Designing an antibody Fv against a DUF1653 protein

The surface that the binder covers on this target, a DUF1653 domain-containing protein from Dielma fastidiosa, consists of several strands, a short helix and nearby loops. It mixes hydrophobic side chains with charges of both signs.

Target sequence: MKMMKIKQGDYVNGSKVEDIKEIDSEPHYLVAYFDWGAKKPQSRWLPEHLVTSYVSAEDFEKVKMVVKE

Starting heavy and light variable domains: VH: QVQLVQSGAEVRKPGASVKVSCKASGDTFSDDVISWVRQAPGQGLEWMGSIIIFLGTTAYAQKFQGRVTITADESTSTAYMELSSLRSEDTAIYYCARSPPTIPRYDSWGKGTLVTVSS VL: DIQMTQSPSTLSASIGDRVTITCRASEGIRKHLAWYQQKPGKAPKLLIYKASTLQSGAPSRFSGSGSGTDFTLTISSLQPDDFATYYCQQLYRPPFTFGGGTKLEIK

Predicted starting complex, target first:
């Protein structure tokens, strides 16, 4: 877990990582989500300590192909 | 300053469920992480779980996994914690607390909700 | 899970004393540690976050130090208002565990 390197295009907490930066030596991931209150897509920075699930871009494509069938 | 207002005390029998609410004041509810922390009589603080409001995603302590559900309603700025299959050892004060996501700190706490589980 | 070991569990001290409370994490948590004060019948109150940053409104006699696994909370000159129970919490990764608490009593 701690050795995992999350990269742009991966998914965290079910959302695609659009960008990565560090704040106070902690990685932050720009995640895209749908804001149901504003009824539009939004992006926000998610700090690594709040990552509760992870799927690599490669693994996500495998799951997506299976569901499409 | 965010203020958190919790629902009132609850009494339940073993095997029942309880749902406690936590209403946040202020305009930035979607920016918050809302967490639930309990304290049994004479005991320390025990983290139960958190919800990341804007994503709706949660993390739970393993001991509560399967019994606790944390949810939020952004339209009312209210978070909820539901604990099922109650036992007498679940008798405690249940607090909600708020943290910003970056540089985390529980900087606002509700006053607590006493839940008593007795036959 | 990261266990937080807090010591001592009870501390007796006099007004004016310098008091130190320690908190040790079972693995490195960088500076992701907060300290809380709790008085009987009240919710906890944040004193220090990021190991050493004093919360707005907290008395300047409180200070924190440490990084990695070993952390301290220091009260430079104990005041009557400081008799309470103190908790540390790691905020490095879920579950965001608390230490067992330190009850600070008047001698």
């Amino acid at each position: 877990m701690k050795m995992m390197k999350i990269k742009q295009g991966d998914y965290v907490n079910g959302s695609k990582v659009e960008d990565i930066k560090e704040i106070d030596s902690e990685p932050h991931y720009l995640v895209a989500y749908f804001d149901w209150g504003a009824k539009k897509p939004q992006s926000r920075w998610l700090p690594e300590h709040l990552v509760t699930s992870y799927v690599s871009a490669e693994d996500f494509e495998k799951v997506k192909m299976v569901v499409k069938e | 300053q965010v203020q958190l207002v919790q629902s009132g005390a609850e009494v339940r029998k073993p095997g029942a469920s309880v749902k406690v609410s936590c209403k946040a004041s202020g305009d930035t509810f979607s920016d918050d992480v809302i967490s639930w922390v309990r304290q049994a009589p004479g005991q320390g603080l025990e983290w139960m779980g958190s919800i990341i409001i804007f994503l709706g995603t949660t993390a739970y302590a393993q001991k509560f996994q399967g019994r606790v559900t944390i949810t939020a309603d952004e339209s009312t700025s209210t978070a909820y914690m539901e604990l099922s299959s109650l036992r007498s050892e679940d008798t405690a004060i249940y607090y909600c607390a708020r943290s910003p996501p970056t540089i985390p700190r529980y900087d606002s706490w509700g006053k607590g909700t006493l839940v008593t589980v007795s036959s | 899970d990261i266990q937080m070991t807090q010591s001592p569990s009870t501390l007796s001290a006099s007004i004016g004393d310098r008091v130190t409370i320690t908190c040790r994490a079972s693995e490195g948590i960088r500076k992701h540690l907060a300290w809380y004060q709790q008085k009987p019948g009240k919710a906890p109150k944040l004193l220090i976050y990021k190991a050493s940053t004093l919360q707005s409104g907290a008395p300047s006699r409180f200070s924190g130090s440490g990084s990695g696994t070993d952390f301290t909370l220091t009260i430079s000159s104990l005041q009557p208002d400081d008799f309470a129970t103190y908790y540390c919490q790691q905020l490095y990764r879920p579950p965001f565990t608390f230490g067992g608490g330190t009850k600070l009593e008047i001698k």

Binder residues carry the prefix H: or L: for the heavy or light chain, and unprefixed residues belong to the target. Numbering is sequential along each chain. Nothing here is measured in a laboratory: the structures are computed, and each effect is judged from the predicted interface.

In the starting model, CDR-H2 lies over strand residues V31, Y33 and L46, and CDR-H1 meets R44. CDR-H3 and CDR-L3 flank H49 on the helix, while the other light-chain loops reach D24, S25 and E26. Each mutant is built on the best design so far, the incumbent, and compared with it.

We begin with H:I52L in CDR-H2, where the isoleucine rests against L46 and L50. Predicted affinity falls, and the starting design remains the incumbent. Leucine keeps L50 but loses L46, and nearby H:L55 loses V31. The two isomers branch at different carbons, so shape probably matters here as well as hydrophobicity.

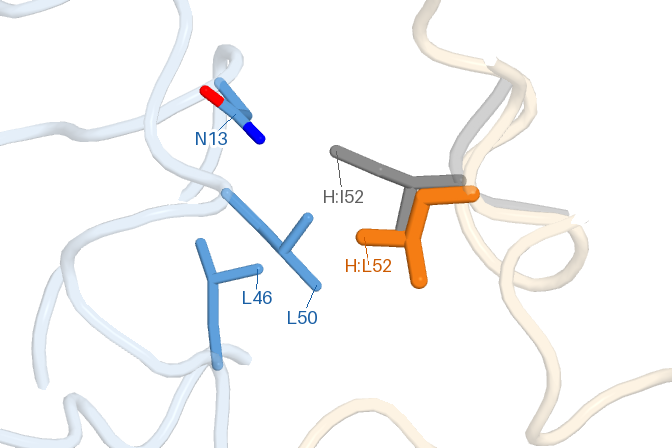
H:I52L beside N13, L46 and L50, with the old side chain gray, the new one orange and target residues blue. Here and below, any dashes link polar atoms that lie close in one sampled model; only those that persist from model to model count as bonds in the text.

H:D31T replaces a CDR-H1 aspartate that forms a salt bridge with R44. The mutation is predicted to be deleterious and is dropped. Threonine still lies against R44 but cannot complement its charge, and the backbone hydrogen bond from H:S30 to R44 also disappears. Simple contact seems a poor substitute for an ion pair.

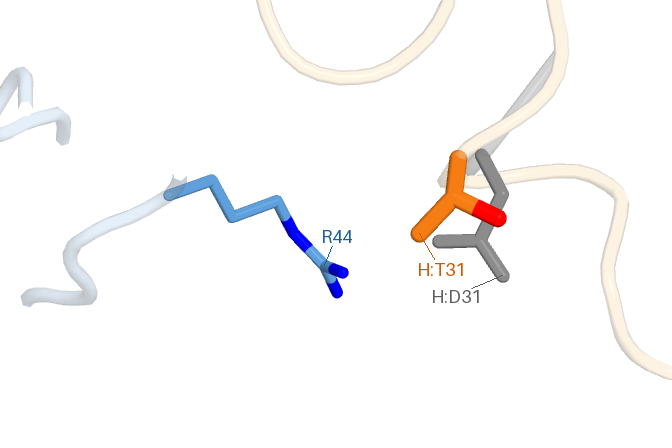
H:D31T shown with target residue R44.

Next door, H:S30H changes a serine that hydrogen bonds to R44 through both backbone and side chain. This mutant outperforms the start in silico and becomes the incumbent. Histidine gives up those bonds and instead lies against Y33 and hydrogen bonds to it. A polar ring can do both jobs, which may explain the gain, while H:D31 remains to pair with R44.

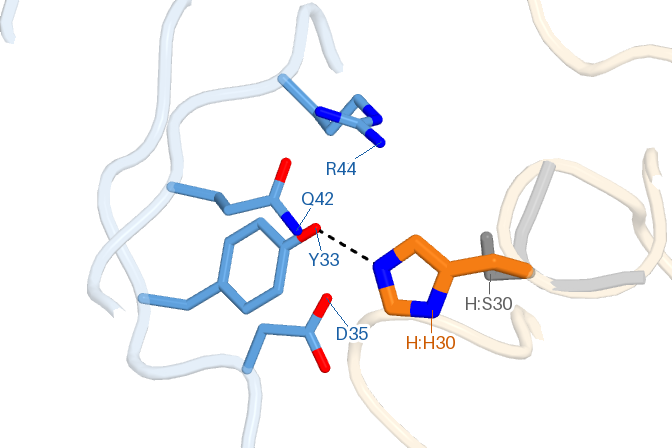
H:S30H with Y33, D35, Q42 and R44 of the target.

In CDR-L3, L:R93N replaces an arginine that only grazes H49. Predicted affinity falls, so the arginine stays. Asparagine touches and hydrogen bonds to K2, but CDR-H3 loses its packing against P47, I23 and H28. Removing a positive charge near an acidic part of the target might also matter, though the contacts do not establish a cause.

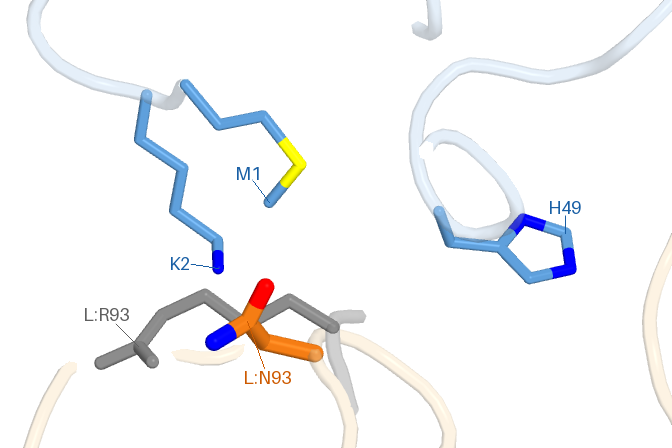
L:R93N with target residues M1, K2 and H49.

H:F54N/L:F96M changes two aromatic residues, one in CDR-H2 that lies against V31, Y33 and R44, and one in CDR-L3 that meets H49. The pair is predicted to be severely damaging and is discarded. The model no longer places the binder reliably, so there are no new contacts to read. Lost aromatic packing is a plausible cause, but we cannot divide the blame.

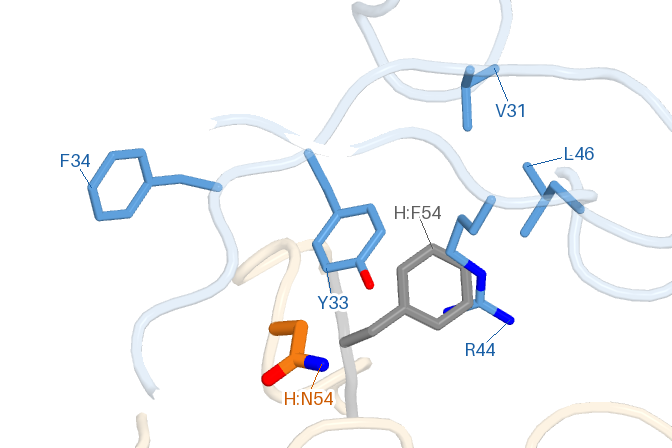
The H:F54N site with V31, Y33, F34, R44 and L46.

L:L91G removes a CDR-L3 side chain that has only marginal contact with H49. The mutation is predicted to be neutral, and the incumbent stands. Glycine is just as marginal, suggesting that leucine adds little directly. CDR-H3 loses the same packing as with L:R93N, so those losses alone are unlikely to explain that earlier decline.

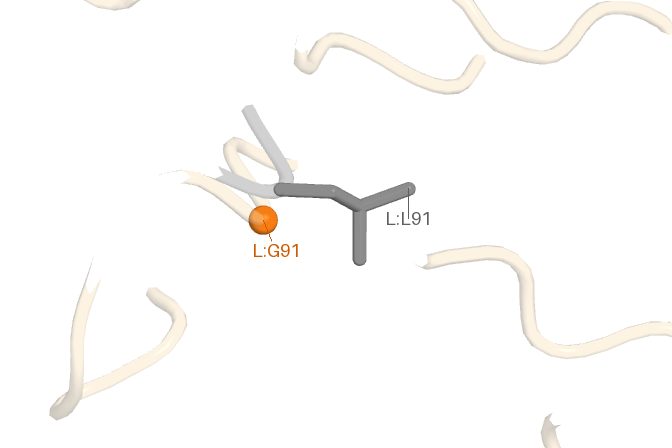
L:L91G, with no target residue near enough to be drawn.

L:H32Y alters a CDR-L1 histidine that rests against E26. It is predicted to be tolerated, with no clear gain, and is not adopted. Tyrosine keeps the contact and adds a hydrogen bond to E26, while H:T102 loses H28. An extra hydrogen bond need not pay, since both partners must give up bonds to water to form it.

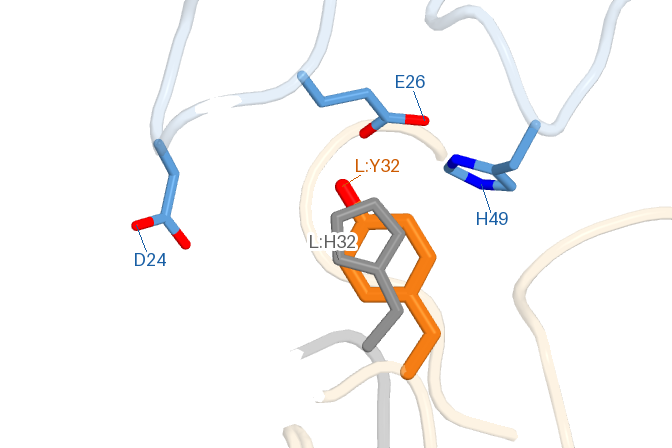
L:H32Y near D24, E26 and H49.

H:H30G/L:H32Y combines that tyrosine, again replacing the histidine beside E26, with removal of the ring that engages Y33. Predicted affinity falls sharply, and neither mutation is kept. Glycine makes a backbone hydrogen bond to R44 but loses Y33, while the tyrosine meets E26 and H49. Because L:H32Y alone is neutral, H:H30G is the likely culprit, through lost packing and perhaps a looser loop.

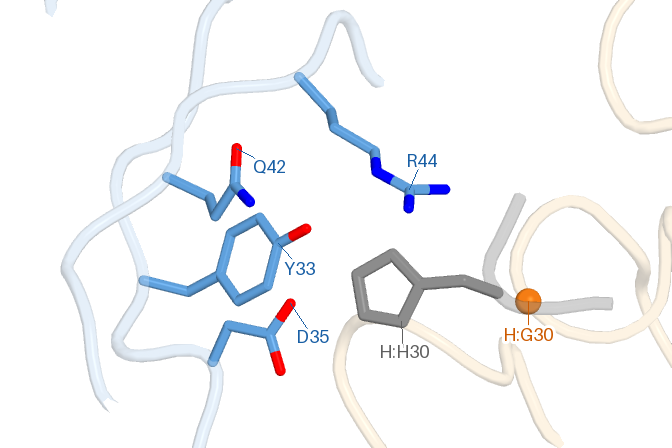
The H:H30G site with Y33, D35, Q42 and R44.

H:T57P replaces a CDR-H2 threonine that hydrogen bonds to N13. The mutant underperforms badly in silico and is set aside. No dependable binding geometry emerges. Proline lacks both the hydroxyl and the backbone amide hydrogen, and it restricts backbone angles, so it may distort the loop that covers the target's hydrophobic patch.

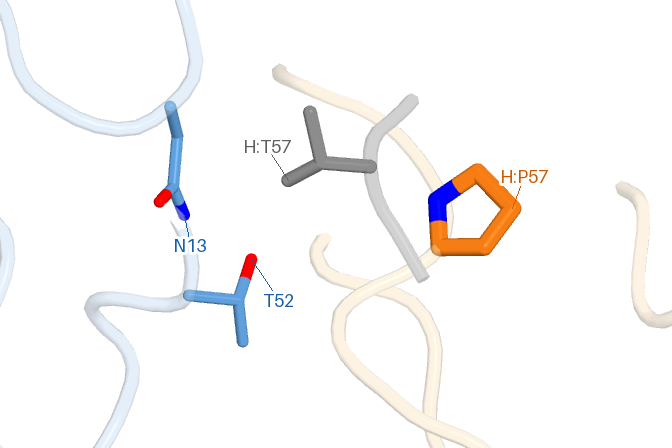
H:T57P with target residues N13 and T52.

In CDR-H3, H:P101L exchanges a proline that sits against P47. The mutation is predicted to be beneficial and joins H:S30H in the incumbent. Leucine makes only glancing contact with W45, P47, H49 and L50, while L:F96 regains contact with L50. These contacts do not fully explain the gain. A nonpolar side chain on a freer backbone may let the loops settle better around the helix.

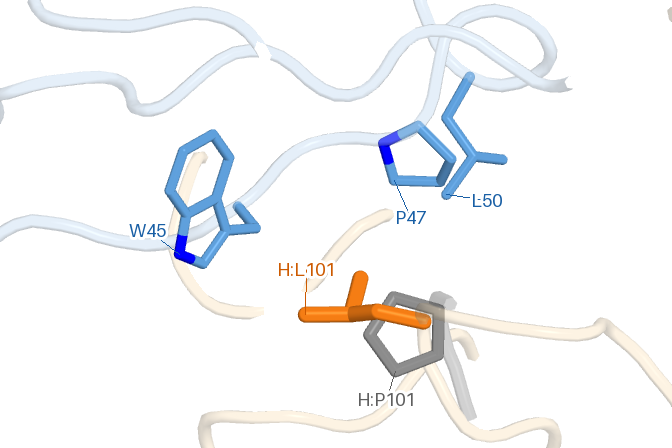
H:P101L beside W45, P47 and L50.

H:F54I tests the phenylalanine that spans V31, Y33 and R44. It is predicted to be deleterious, and phenylalanine stays. Isoleucine retains Y33 and R44 but no longer reaches V31, and H:T102 loses I23. A shorter, branched side chain probably covers this patch less well than a flat ring.

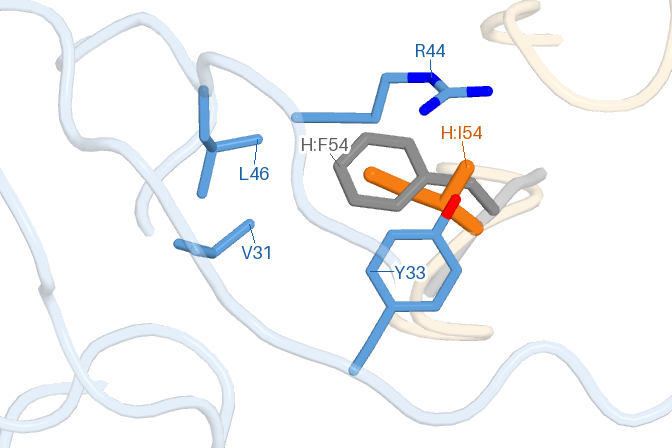
H:F54I with V31, Y33, R44 and L46.

H:I52D/L:L91I pairs a change at the isoleucine contacting L46 and L50 with one at the leucine that brushes H49. Predicted affinity drops steeply, leaving the incumbent in place. The model cannot settle on a trustworthy complex. A charge against two leucines is the natural suspect, especially as L:L91 tolerates glycine, but this pair alone cannot prove it.

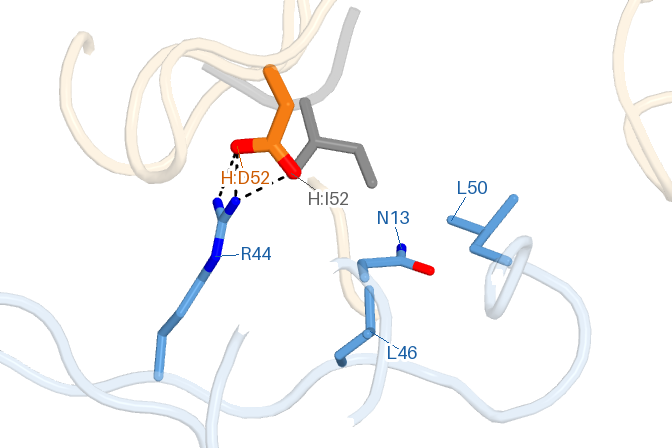
The H:I52D site with N13, R44, L46 and L50.

H:L101D puts a charge where leucine lightly touches W45, P47, H49 and L50. The mutant underperforms in silico and is not retained. Aspartate forms a salt bridge with R44, but H:I52 loses L46, H:F54 loses V31 and H:T102 loses I23. The new ion pair apparently fails to repay the lost packing and the cost of a carboxylate in largely nonpolar surroundings.

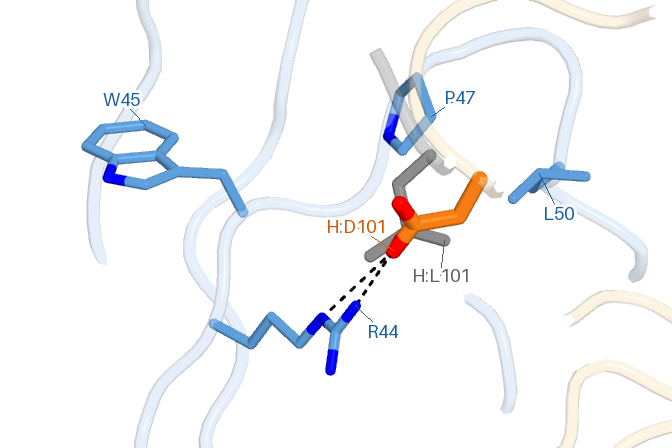
H:L101D with R44, W45, P47 and L50.

Now H:I52D is made alone, again removing the isoleucine against L46 and L50. It is predicted to be strongly deleterious and is discarded. Once more the binder has no reliable placement, so this mutation is sufficient for a collapse like that of the double mutant. Burying aspartate here would probably strip away its water without supplying a polar partner.

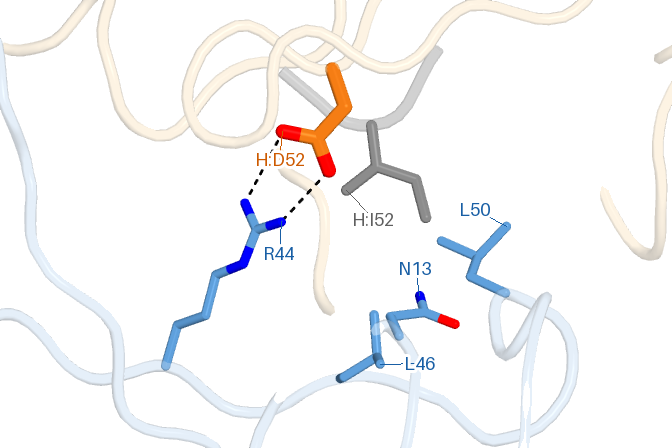
H:I52D as a single mutation, with N13, R44, L46 and L50.

H:T57N revisits the threonine that touches and hydrogen bonds to N13. Predicted affinity is essentially unchanged, and threonine is carried forward. Asparagine keeps the contact without the hydrogen bond, while H:I52 loses L46 and L:K50 gains packing with D24. The bond to N13 thus appears dispensable, which favors a backbone explanation for the earlier proline result.

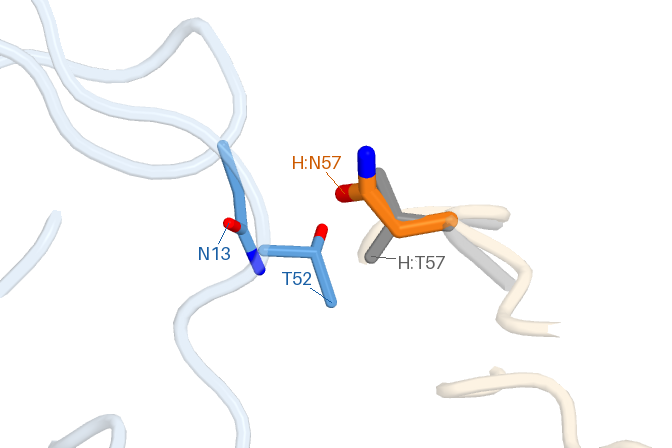
H:T57N beside N13 and T52.

L:H32M/L:Y92R changes the histidine against E26 and a CDR-L3 tyrosine that skims H49. The pair is predicted to be advantageous, and both mutations enter the incumbent. Methionine lies against E26 and H49, the new arginine forms a salt bridge with E48, and L:R30 now pairs with E48 too. Better charge complementarity and packing are both plausible reasons, but neither mutation is tested alone.

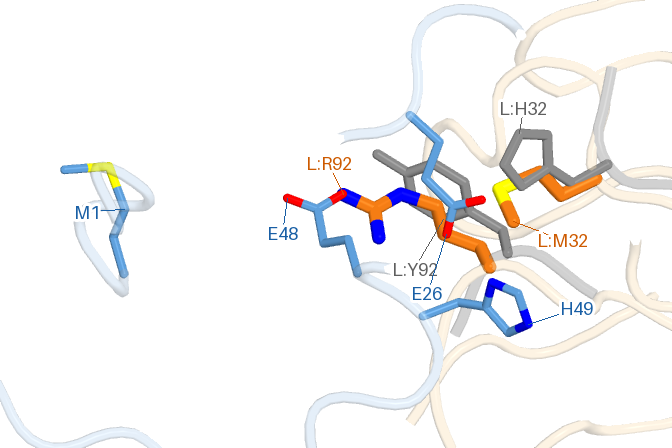
L:H32M and L:Y92R with M1, E26, E48 and H49.

H:L101I/L:R30K makes conservative changes to the leucine loosely touching W45, P47, H49 and L50 and to the CDR-L1 arginine paired with E48. The mutant is predicted to be neutral and is not adopted. Isoleucine settles against P47 and L50, while lysine leaves E48 and hydrogen bonds to the S25 backbone. Each change may be harmless, or a gain may cancel a loss.

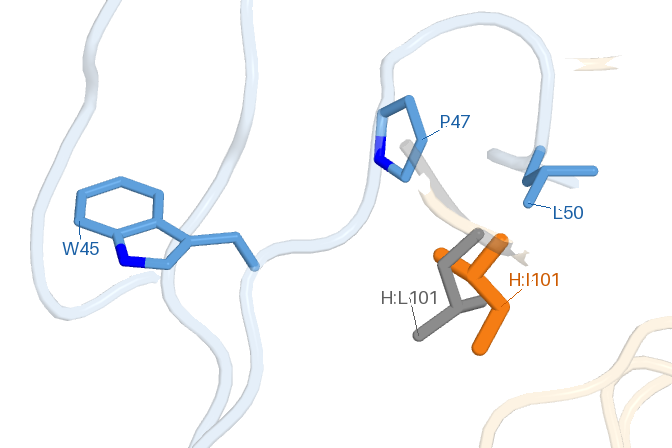
The H:L101I site with W45, P47 and L50.

H:F54W enlarges the ring that by now contacts V31, Y33, R44 and L46. Predicted affinity falls, and phenylalanine is retained. Tryptophan reaches the same residues, and H:T102 gains contacts with I23 and H28, but H:H30 loses both its packing and its hydrogen bond to Y33. The larger ring may disturb the way CDR-H1 meets that tyrosine.

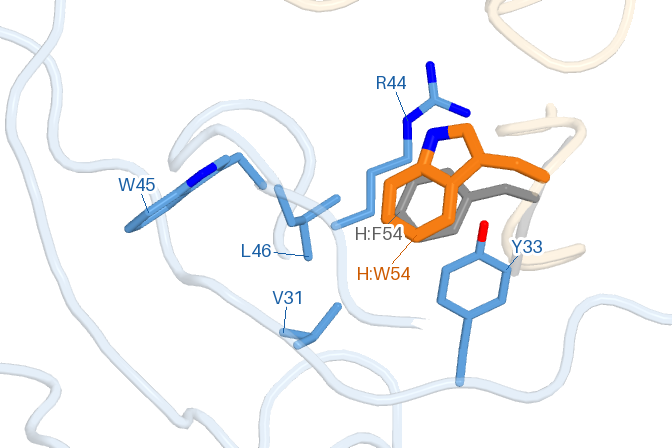
H:F54W with V31, Y33, R44, W45 and L46.

The best design overall carries H:S30H/H:P101L/L:H32M/L:Y92R. It far outperforms the starting design in silico, and its interface is modelled with confidence.

Final sequences: VH: QVQLVQSGAEVRKPGASVKVSCKASGDTFHDDVISWVRQAPGQGLEWMGSIIIFLGTTAYAQKFQGRVTITADESTSTAYMELSSLRSEDTAIYYCARSPLTIPRYDSWGKGTLVTVSS VL: DIQMTQSPSTLSASIGDRVTITCRASEGIRKMLAWYQQKPGKAPKLLIYKASTLQSGAPSRFSGSGSGTDFTLTISSLQPDDFATYYCQQLRRPPFTFGGGTKLEIK

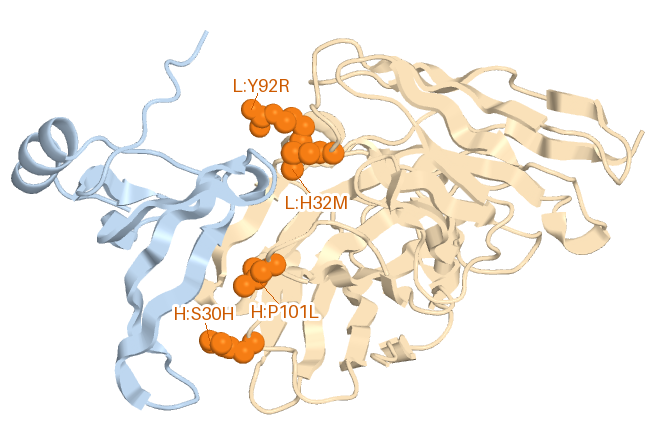
The whole final complex, with the target pale blue, the binder pale orange and side chains that differ from the start as orange spheres.

For this target, the predictions favor closely fitted hydrophobic side chains over V31, Y33, L46 and L50. Isoleucine suits H:52 better than its isomer, and phenylalanine suits H:54 better than a smaller or larger replacement. Beside them, the preferred residues are histidine at H:30, engaging Y33, and aspartate at H:31, paired with R44.

Around the helix, the predictions favor an aliphatic residue at H:101, with L:F96 kept against H49 and L50. They also favor the combination of methionine at L:32 and arginine at L:92, which covers H49 and brings positive charge to E48, along with keeping arginine at L:93. There appears to be more freedom at L:91 and in how H:57 meets N13.

The changes to avoid, by these predictions, are aspartate at H:52 or H:101, proline at H:57, loss of the charge at H:31 and, most likely, glycine at H:30. A new hydrogen bond or salt bridge is not enough in itself, and the favored designs add such contacts while preserving the hydrophobic fit.